The target is an anti-anti-sigma factor from Pontibacter akesuensis, possibly a single domain of it, and the binder is a helical miniprotein of 85 residues.

Target sequence: MGVAVQHMGDYSLVVADGHVDAADCQALGKAINQAGLSLHGNVWVDCERVASISTEALRAVLSLSSTADKTGVALVFYQLSPALKEVMRDSRLDSVLHIVPSIAEAGKMCRKGRGL

Starting binder sequence: MLSKEDKFKVRDLAIEFVEVRAERREKGDIELGFRLPQLLNKMIPIAGAEIAEELLDRVSASGKPISPEEADRILEEVLEEARRQ

This is the structural model for those sequences.
Amino acid sequence: MGVAVQHMGDYSLVVADGHVDAADCQALGKAINQAGLSLHGNVWVDCERVASISTEALRAVLSLSSTADKTGVALVFYQLSPALKEVMRDSRLDSVLHIVPSIAEAGKMCRKGRGL
Amino acid sequence: MLSKEDKFKVRDLAIEFVEVRAERREKGDIELGFRLPQLLNKMIPIAGAEIAEELLDRVSASGKPISPEEADRILEEVLEEARRQ
Repeated sequence: MGVAVQHMGDYSLVVADGHVDAADCQALGKAINQAGLSLHGNVWVDCERVASISTEALRAVLSLSSTADKTGVALVFYQLSPALKEVMRDSRLDSVLHIVPSIAEAGKMCRKGRGL
Repeated sequence: MLSKEDKFKVRDLAIEFVEVRAERREKGDIELGFRLPQLLNKMIPIAGAEIAEELLDRVSASGKPISPEEADRILEEVLEEARRQ
């Protein structure tokens, strides 16, 4: 399957499905760049259906997280499977990425980020 | 305070959220992933973001389909807790 993007007003939603490779991360990169143009938008990544991720895609995600930080874009990943969480932990991306359990928690995080 | 009509609308959206998530797990349709935040966005104008988000967290916690009676109970709990704050 792959990655699809839809704009939800206050944020861009990226939905990932199946095996994620480096080519799939191009859509995430576009979403981050577009969100940066709109005064520090938000990008949410729905991971519920992600089965696996390549090493090259992990490197791309790390690079995109750095880009999001530099441009003030809030990049949040949610609904990771236990297997994908383990991959993120093993690669130490869990200490770099904003990972939350649900879309509701992503909303709460983004509201907190805008307040004191 | 939500009207009875608004409570009904919010509760039904929460039930649909759980059903759409269950369908998505079975069918793997990427389009269903977009419907989940759309349902949240419909709830926010009615109940506000904090109530909508808390309701969705609680109705989704079991991972199982939820009855209208259970959804009503959870919504009343969320509203009661919000009034205390």

The site spans a sheet and a helix of the target. The sheet and its loops offer nonpolar side chains (Ala4, Met8, Leu13, Val15, Trp44) and acidic ones (Asp17, Asp46, Glu48), while the helix runs from Ile103 and Ala104 to the basic Lys108 and Arg111.

Every structure and binding outcome here is a computed prediction, not a measurement. Each mutant is built on and compared with the template, the best design so far. Mutations always refer to the binder.

## Mutant 1

Could Pro37Ala + Asn41Asp give the binder a tighter hold on the target?

Result: Yes, a tighter hold is predicted. In the binder's second helix, Pro37 rests on target Met8, Leu13 and Ile103, whereas alanine keeps only Met8. Asn41 grazes target Met8 and Tyr11, and aspartate settles against Met8. Removing a proline may steady the helix, but neither mutation can be credited alone. Both enter the template.

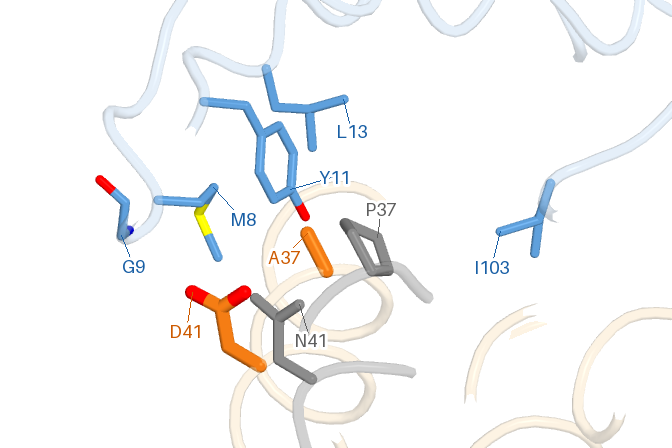
Pro37Ala + Asn41Asp near target Met8, Tyr11, Leu13 and Ile103, with old side chains in gray, new ones in orange and target residues in blue. Throughout, dashed lines are the polar contacts of just the one model drawn; the discussion ignores those that don't recur across predictions.

## Mutant 2

Does Asp29Gly strengthen how the binder holds onto the target?

Result: Yes, predicted binding strengthens. Asp29, in a binder loop, has no lasting contact, while glycine makes a backbone hydrogen bond to target Asp17. A more flexible loop with one less negative charge may approach this acidic residue more easily. The template takes Gly29.

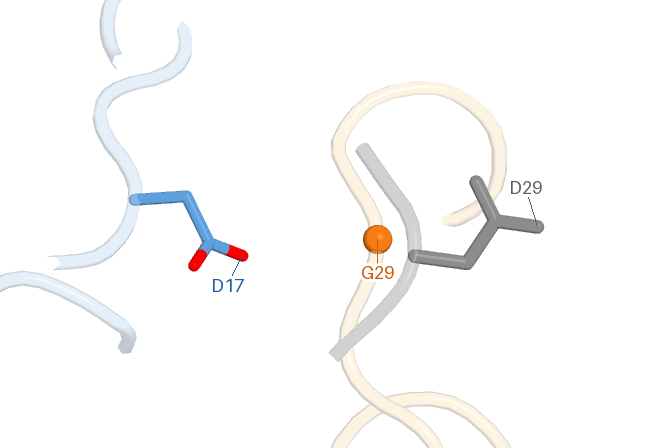
Asp29Gly beside target Asp17.

## Mutant 3

Will Glu54Phe let the binder engage the target more strongly?

Result: No, less strongly in the model. Glu54, in the third helix, only brushes target Ala104, and phenylalanine lies against target Lys108. The added packing may not repay the loss of a negative charge near the target's basic residues. Glu54 stays.

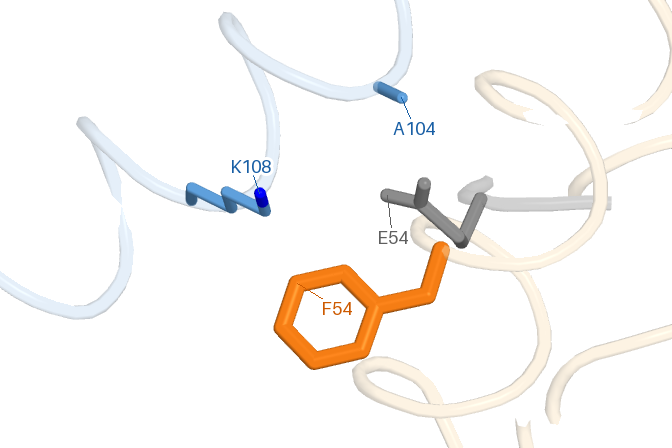
Glu54Phe with target Ala104 and Lys108.

## Mutant 4

Does Arg24Met leave the binder's affinity intact?

Result: No, predicted affinity drops sharply. Arg24, in the first helix, forms salt bridges with target Asp46 and Glu48. With methionine the binder cannot be placed reliably, perhaps because these acids lose their polar partner. The template is unchanged.

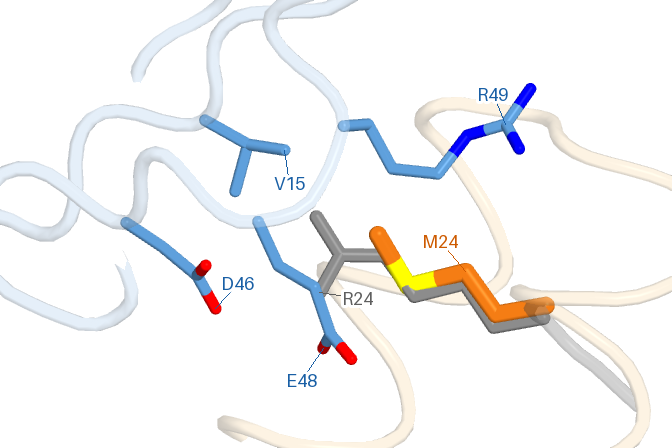
Arg24Met with target Val15, Asp46, Glu48 and Arg49.

## Mutant 5

Does the Phe34Ala variant bind less or more avidly than the template?

Result: Less avidly, as modelled. From the second helix, Phe34 covers target Ala4, Val5, Gln6, Leu13 and Val15. Alanine scarcely reaches Gln6 and Val15, probably leaving this largely nonpolar patch poorly covered despite new contacts elsewhere. Phe34 is retained.

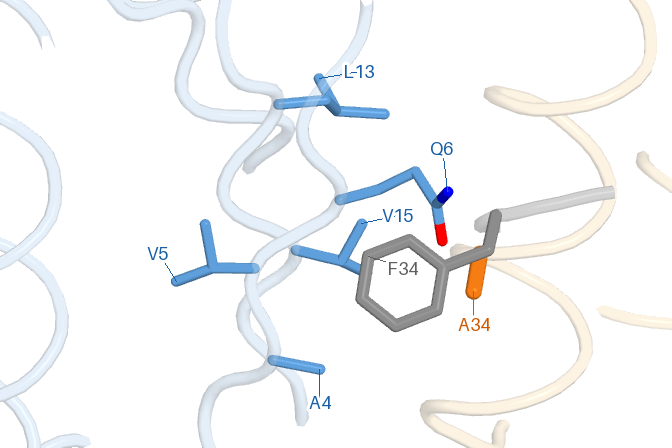
Phe34Ala over target Ala4, Val5, Gln6, Leu13 and Val15.

## Mutant 6

Is the effect of Asp57Leu on affinity enhancing, neutral or detrimental?

Result: Enhancing, by prediction. Asp57, in the third helix, hydrogen-bonds to target Ser102 and the backbone of Ile103 and Ala104. Leucine instead packs against target Ala104 and Glu105, and binder Arg21 loses a hydrogen bond to target Gln79. Nonpolar contact and the removal of an acid near Glu105 may outweigh the lost bonds. Leu57 joins the template.

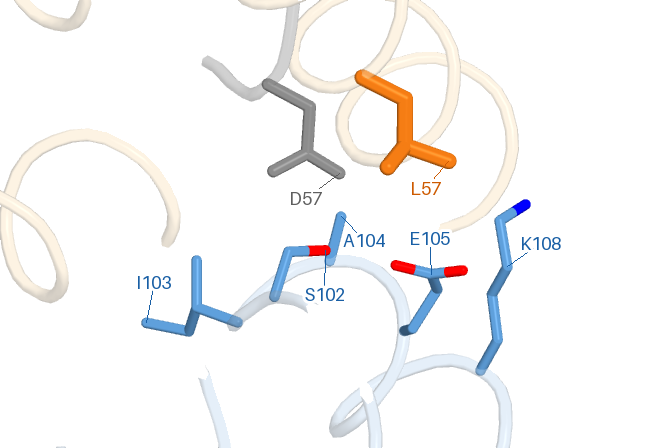
Asp57Leu with target Ser102, Ile103, Ala104 and Glu105.

## Mutant 7

Could Arg21Gln tighten the binder's hold?

Result: Yes, the computed hold is tighter. Arg21, in the first helix, has a salt bridge with target Glu48, whereas glutamine makes no persistent contact. Binder Gly29 also loses its bond to target Asp17, so the contacts do not explain the gain. Gln21 is carried forward.

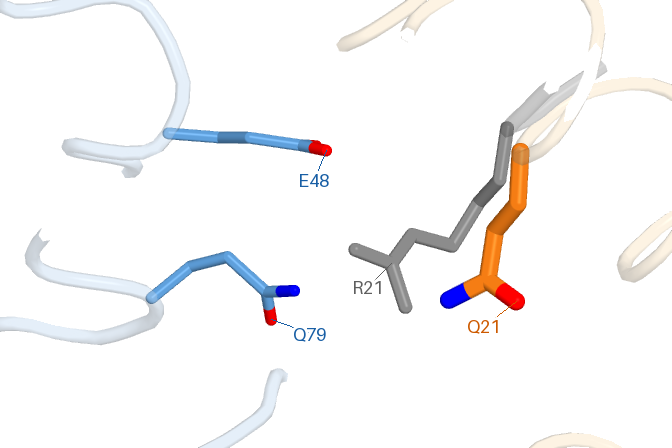
Arg21Gln near target Glu48 and Gln79.

## Mutant 8

Does Arg24Ile strengthen binding?

Result: No, predicted binding gets much weaker. Arg24 pairs with target Asp46 and Glu48, and with isoleucine no dependable binding arrangement emerges. Like methionine, isoleucine has no side-chain hydrogen-bond donor to offer these acids, a plausible shared cause. The mutation is dropped.

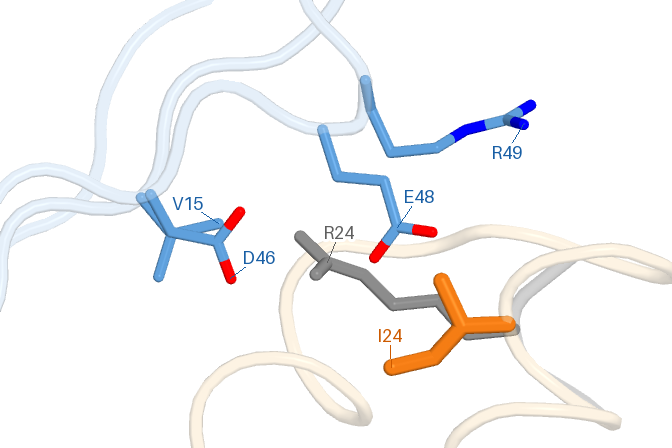
Arg24Ile with target Val15, Asp46, Glu48 and Arg49.

## Mutant 9

Will Asp41Val + Glu53Leu let the binder engage more strongly?

Result: No, far less strongly in the prediction. Asp41 skims target Met8 and Tyr11. Glu53, in the third helix, lies along target Ala104, Gly107 and Lys108 and forms a salt bridge with Arg111. With both acids made nonpolar, the binder's placement becomes uncertain, and either change could be responsible. Neither is kept.

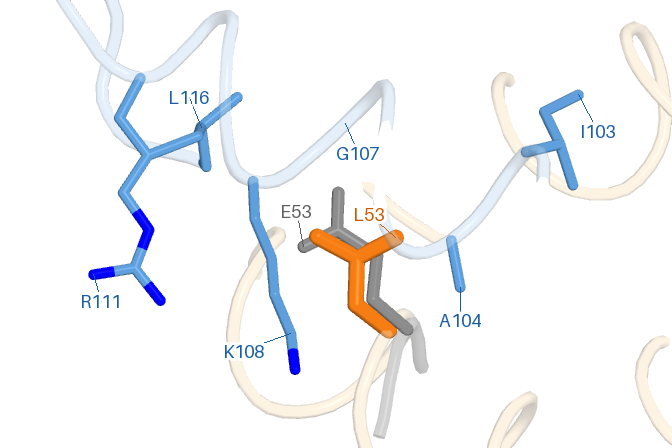
Glu53Leu with target Ala104, Gly107, Lys108 and Arg111.

## Mutant 10

Does Gly28Asp + Glu53Trp leave affinity intact?

Result: No, modelled affinity falls steeply. Gly28, a loop residue just touching target Arg49, becomes an acid close to target Asp17. Tryptophan keeps Glu53's packing but can only lean on target Arg111 without a salt bridge, and binder Ala49 loses contact with that arginine. Repulsion and the lost charge pair may both contribute. The template stands.

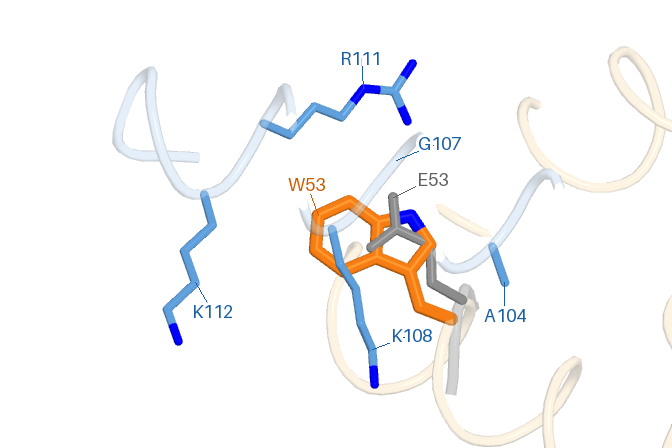
Glu53Trp with target Ala104, Gly107, Lys108 and Arg111.

## Mutant 11

Does the Asp41Lys + Glu53Trp variant bind less or more avidly than the template?

Result: Much less avidly, by computation. Lysine packs on target Met8, which Asp41 only skims. Trp53 again replaces the salt bridge to target Arg111 with packing, and binder Ala49 again loses that contact. The repeat casts suspicion on tryptophan, although it is never tested alone. Both mutations are discarded.

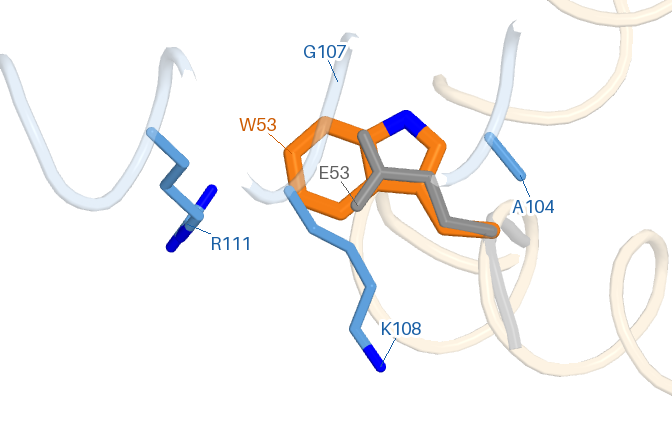
Glu53Trp against target Ala104, Gly107, Lys108 and Arg111.

## Mutant 12

Is Glu53Thr enhancing, neutral or detrimental for affinity?

Result: Detrimental, in the model. Threonine packs on target Ala104 and Lys108 and hydrogen-bonds to the Ala104 backbone, but gives up Glu53's contacts with Gly107 and Arg111. Binder Asp41 now pairs with Arg111, apparently without making up the loss. This single change suggests that glutamate's reach and charge matter, and Glu53 remains.

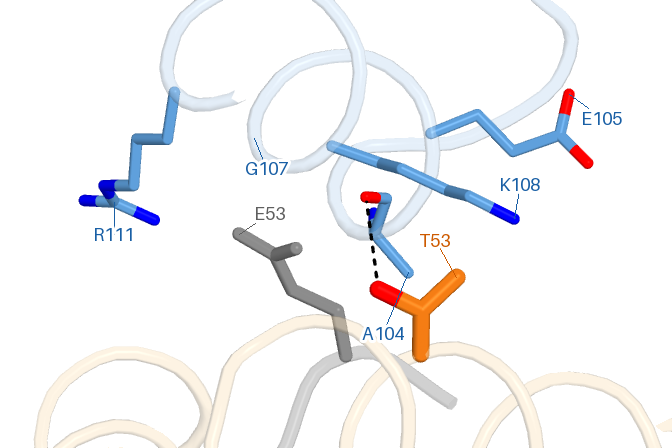
Glu53Thr with target Ala104, Gly107, Lys108 and Arg111.

## Mutant 13

Could Ile30Asn give the binder a tighter hold?

Result: No, a looser hold is expected. Ile30, early in the second helix, sits on target Ala4, Val15 and Asp17, while asparagine keeps only Val15. A polar amide is probably a poor cover for this part of the sheet. The template keeps Ile30.

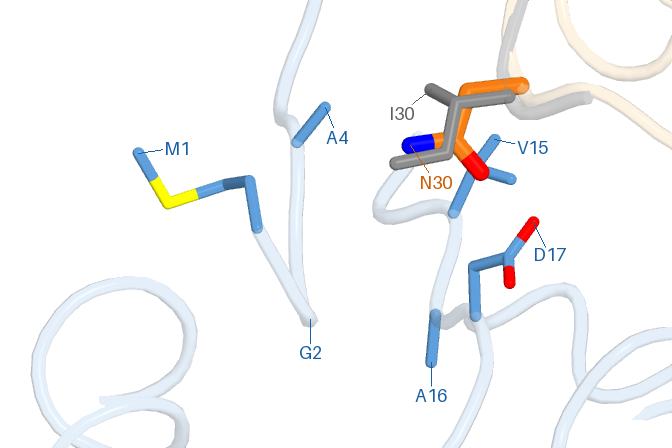
Ile30Asn with target Ala4, Val15 and Asp17.

## Mutant 14

Does Asp41Tyr strengthen the binder's grip?

Result: No, computed binding is far weaker. Tyrosine packs against target Met8 and Tyr11, which aspartate only brushes, and neighboring binder residues gain contacts too. These additions do not account for the loss, though a bulky ring may fit awkwardly here. Asp41 stays.

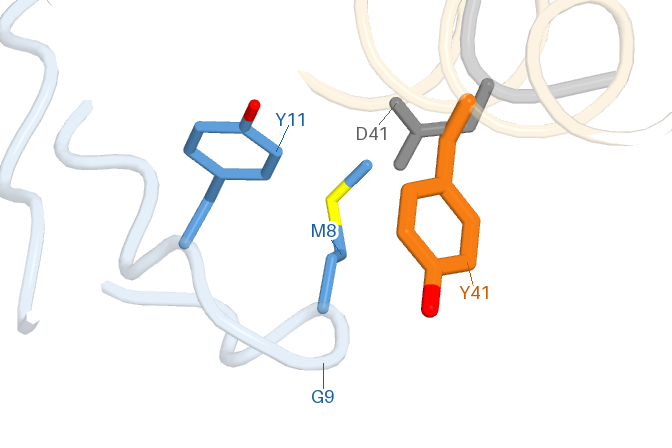
Asp41Tyr beside target Met8, Gly9 and Tyr11.

## Mutant 15

Will Phe17Tyr + Gly28Asp let the binder engage more strongly?

Result: No, less strongly as predicted here. In the first helix, tyrosine rests on target Ile103 just as phenylalanine does. Asp28 again brings a negative charge near target Asp17, where glycine has none. Repulsion is a plausible cause, but the new tyrosine hydroxyl cannot be ruled out. Neither mutation is adopted.

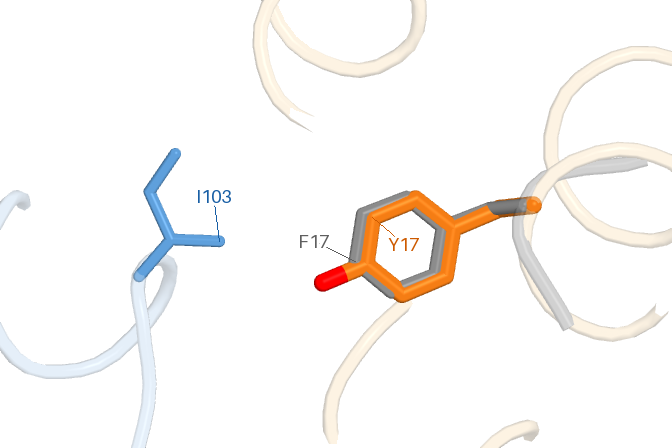
Phe17Tyr beside target Ile103.

## Mutant 16

Does Asp41Ser leave affinity intact?

Result: Yes, predicted affinity is about the same. Aspartate lightly touches target Met8 and Tyr11, serine only Met8, and binder Gly29 regains its bond to target Asp17. Being small and polar may matter more here than being charged. With no clear gain, the template keeps Asp41.

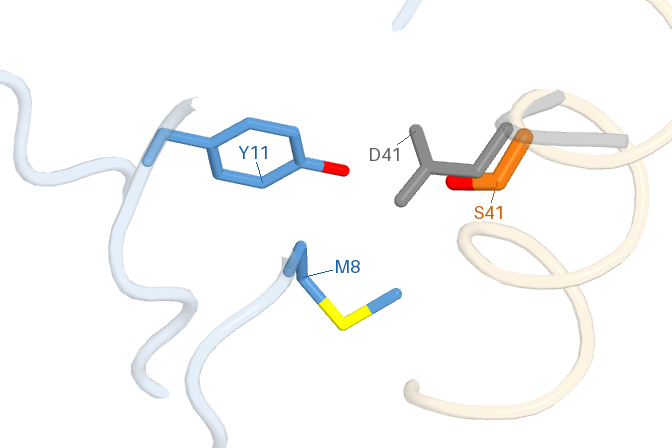
Asp41Ser near target Met8 and Tyr11.

## Mutant 17

Does the Ala37Met + Glu53Asp variant bind less or more avidly than the template?

Result: Far less avidly, as modelled. Methionine presses on target Met8, Tyr11, Leu13 and Ile103, which alanine only grazes, and reaches Trp44 and Tyr78. Asp53 keeps the salt bridge to target Arg111 but loses Gly107 and Lys108, and binder residues 24, 40 and 57 also lose packing. Crowding at 37 or the shorter acid at 53 could be shifting the binder. The template is unchanged.

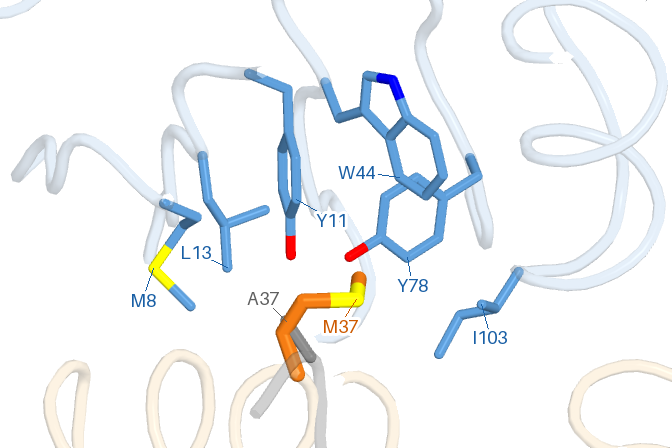
Ala37Met among target Met8, Tyr11, Leu13, Trp44, Tyr78 and Ile103.

## Mutant 18

Is Arg24Tyr + Leu40Phe enhancing, neutral or detrimental for affinity?

Result: Enhancing, according to the prediction. Tyrosine gives up arginine's salt bridges but hydrogen-bonds to target Asp46 and packs on Asp46, Glu48 and Arg49. Position 24 may therefore need a hydrogen-bond donor more than a charge. In the second helix, Leu40 contacts only target Ile103, while phenylalanine adds Trp44 and Ala104. The gain belongs to the pair, and both enter the template.

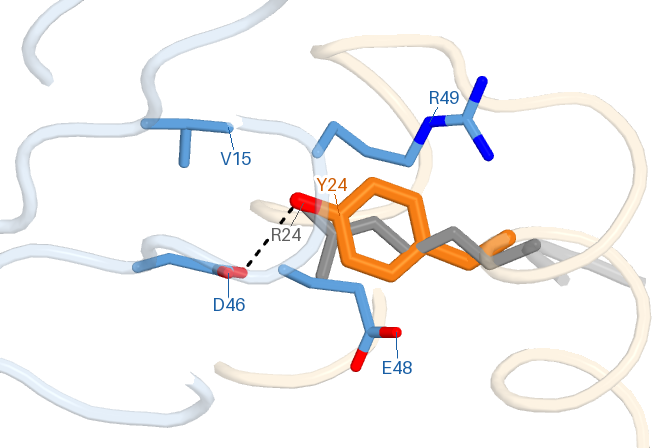
Arg24Tyr with target Val15, Asp46, Glu48 and Arg49.

## Mutant 19

Could Asp41Trp give the binder a tighter hold?

Result: No, the predicted hold is much looser. In this template Asp41 hydrogen-bonds to target Tyr11. Tryptophan packs on Met8 and Tyr11 without that bond, while binder Ile30 loses target Asp17 and binder Phe40 loses target Ala104. As with Tyr41, bulk may disturb the fit. The mutation is set aside.

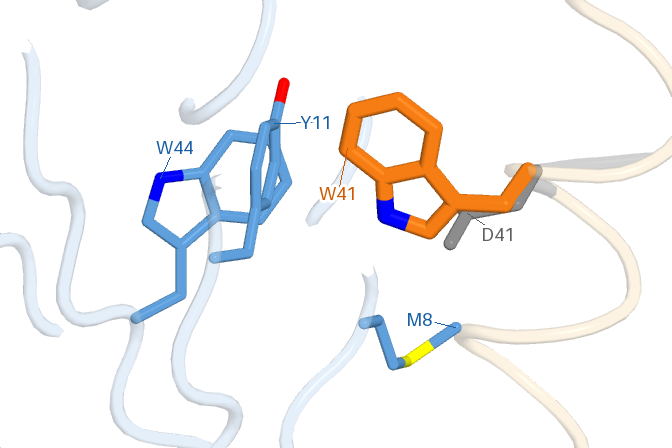
Asp41Trp with target Met8, Tyr11 and Trp44.

## The final design

Mutant 18 is the best overall, carrying Arg21Gln + Arg24Tyr + Asp29Gly + Pro37Ala + Leu40Phe + Asn41Asp + Asp57Leu. It is predicted to bind far better than the starting design, and its interface is modelled with confidence.

Final binder sequence: MLSKEDKFKVRDLAIEFVEVQAEYREKGGIELGFRLAQLFDKMIPIAGAEIAEELLLRVSASGKPISPEEADRILEEVLEEARRQ

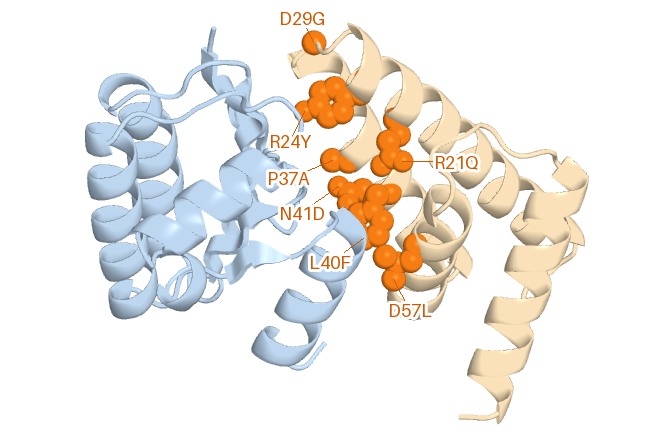
The whole final complex, with the target in pale blue, the binder in pale orange and side chains that differ from the start as orange spheres.

## What the target wants

The predictions favor nonpolar cover for the target's sheet, with binder Ile30 over Ala4 and Val15 and binder Phe34 reaching across to Leu13. Around target Ile103 and Ala104, the best design places Phe17, Phe40 and Leu57, although only leucine's benefit is shown in isolation.

Facing target Asp46 and Glu48, they favor a large hydrogen-bond donor at binder position 24, either arginine or, alongside Phe40, tyrosine. Binder Arg25 supplies a salt bridge to Glu48, while position 21 does better as glutamine. Facing target Lys108 and Arg111, they favor glutamates at binder positions 53 and 54. Near target Met8 and Tyr11, position 41 is best kept small and polar, and alanine serves at 37.

The predictions argue against purely nonpolar residues at 24, large rings at 41, and trading away Ile30, Phe34, Glu53 or Glu54 for the alternatives tried. They also suggest keeping acids out of binder loop positions 28 and 29, near target Asp17. Extra contacts alone are a poor guide, since several bulky replacements touch more of the target yet are predicted to bind less well.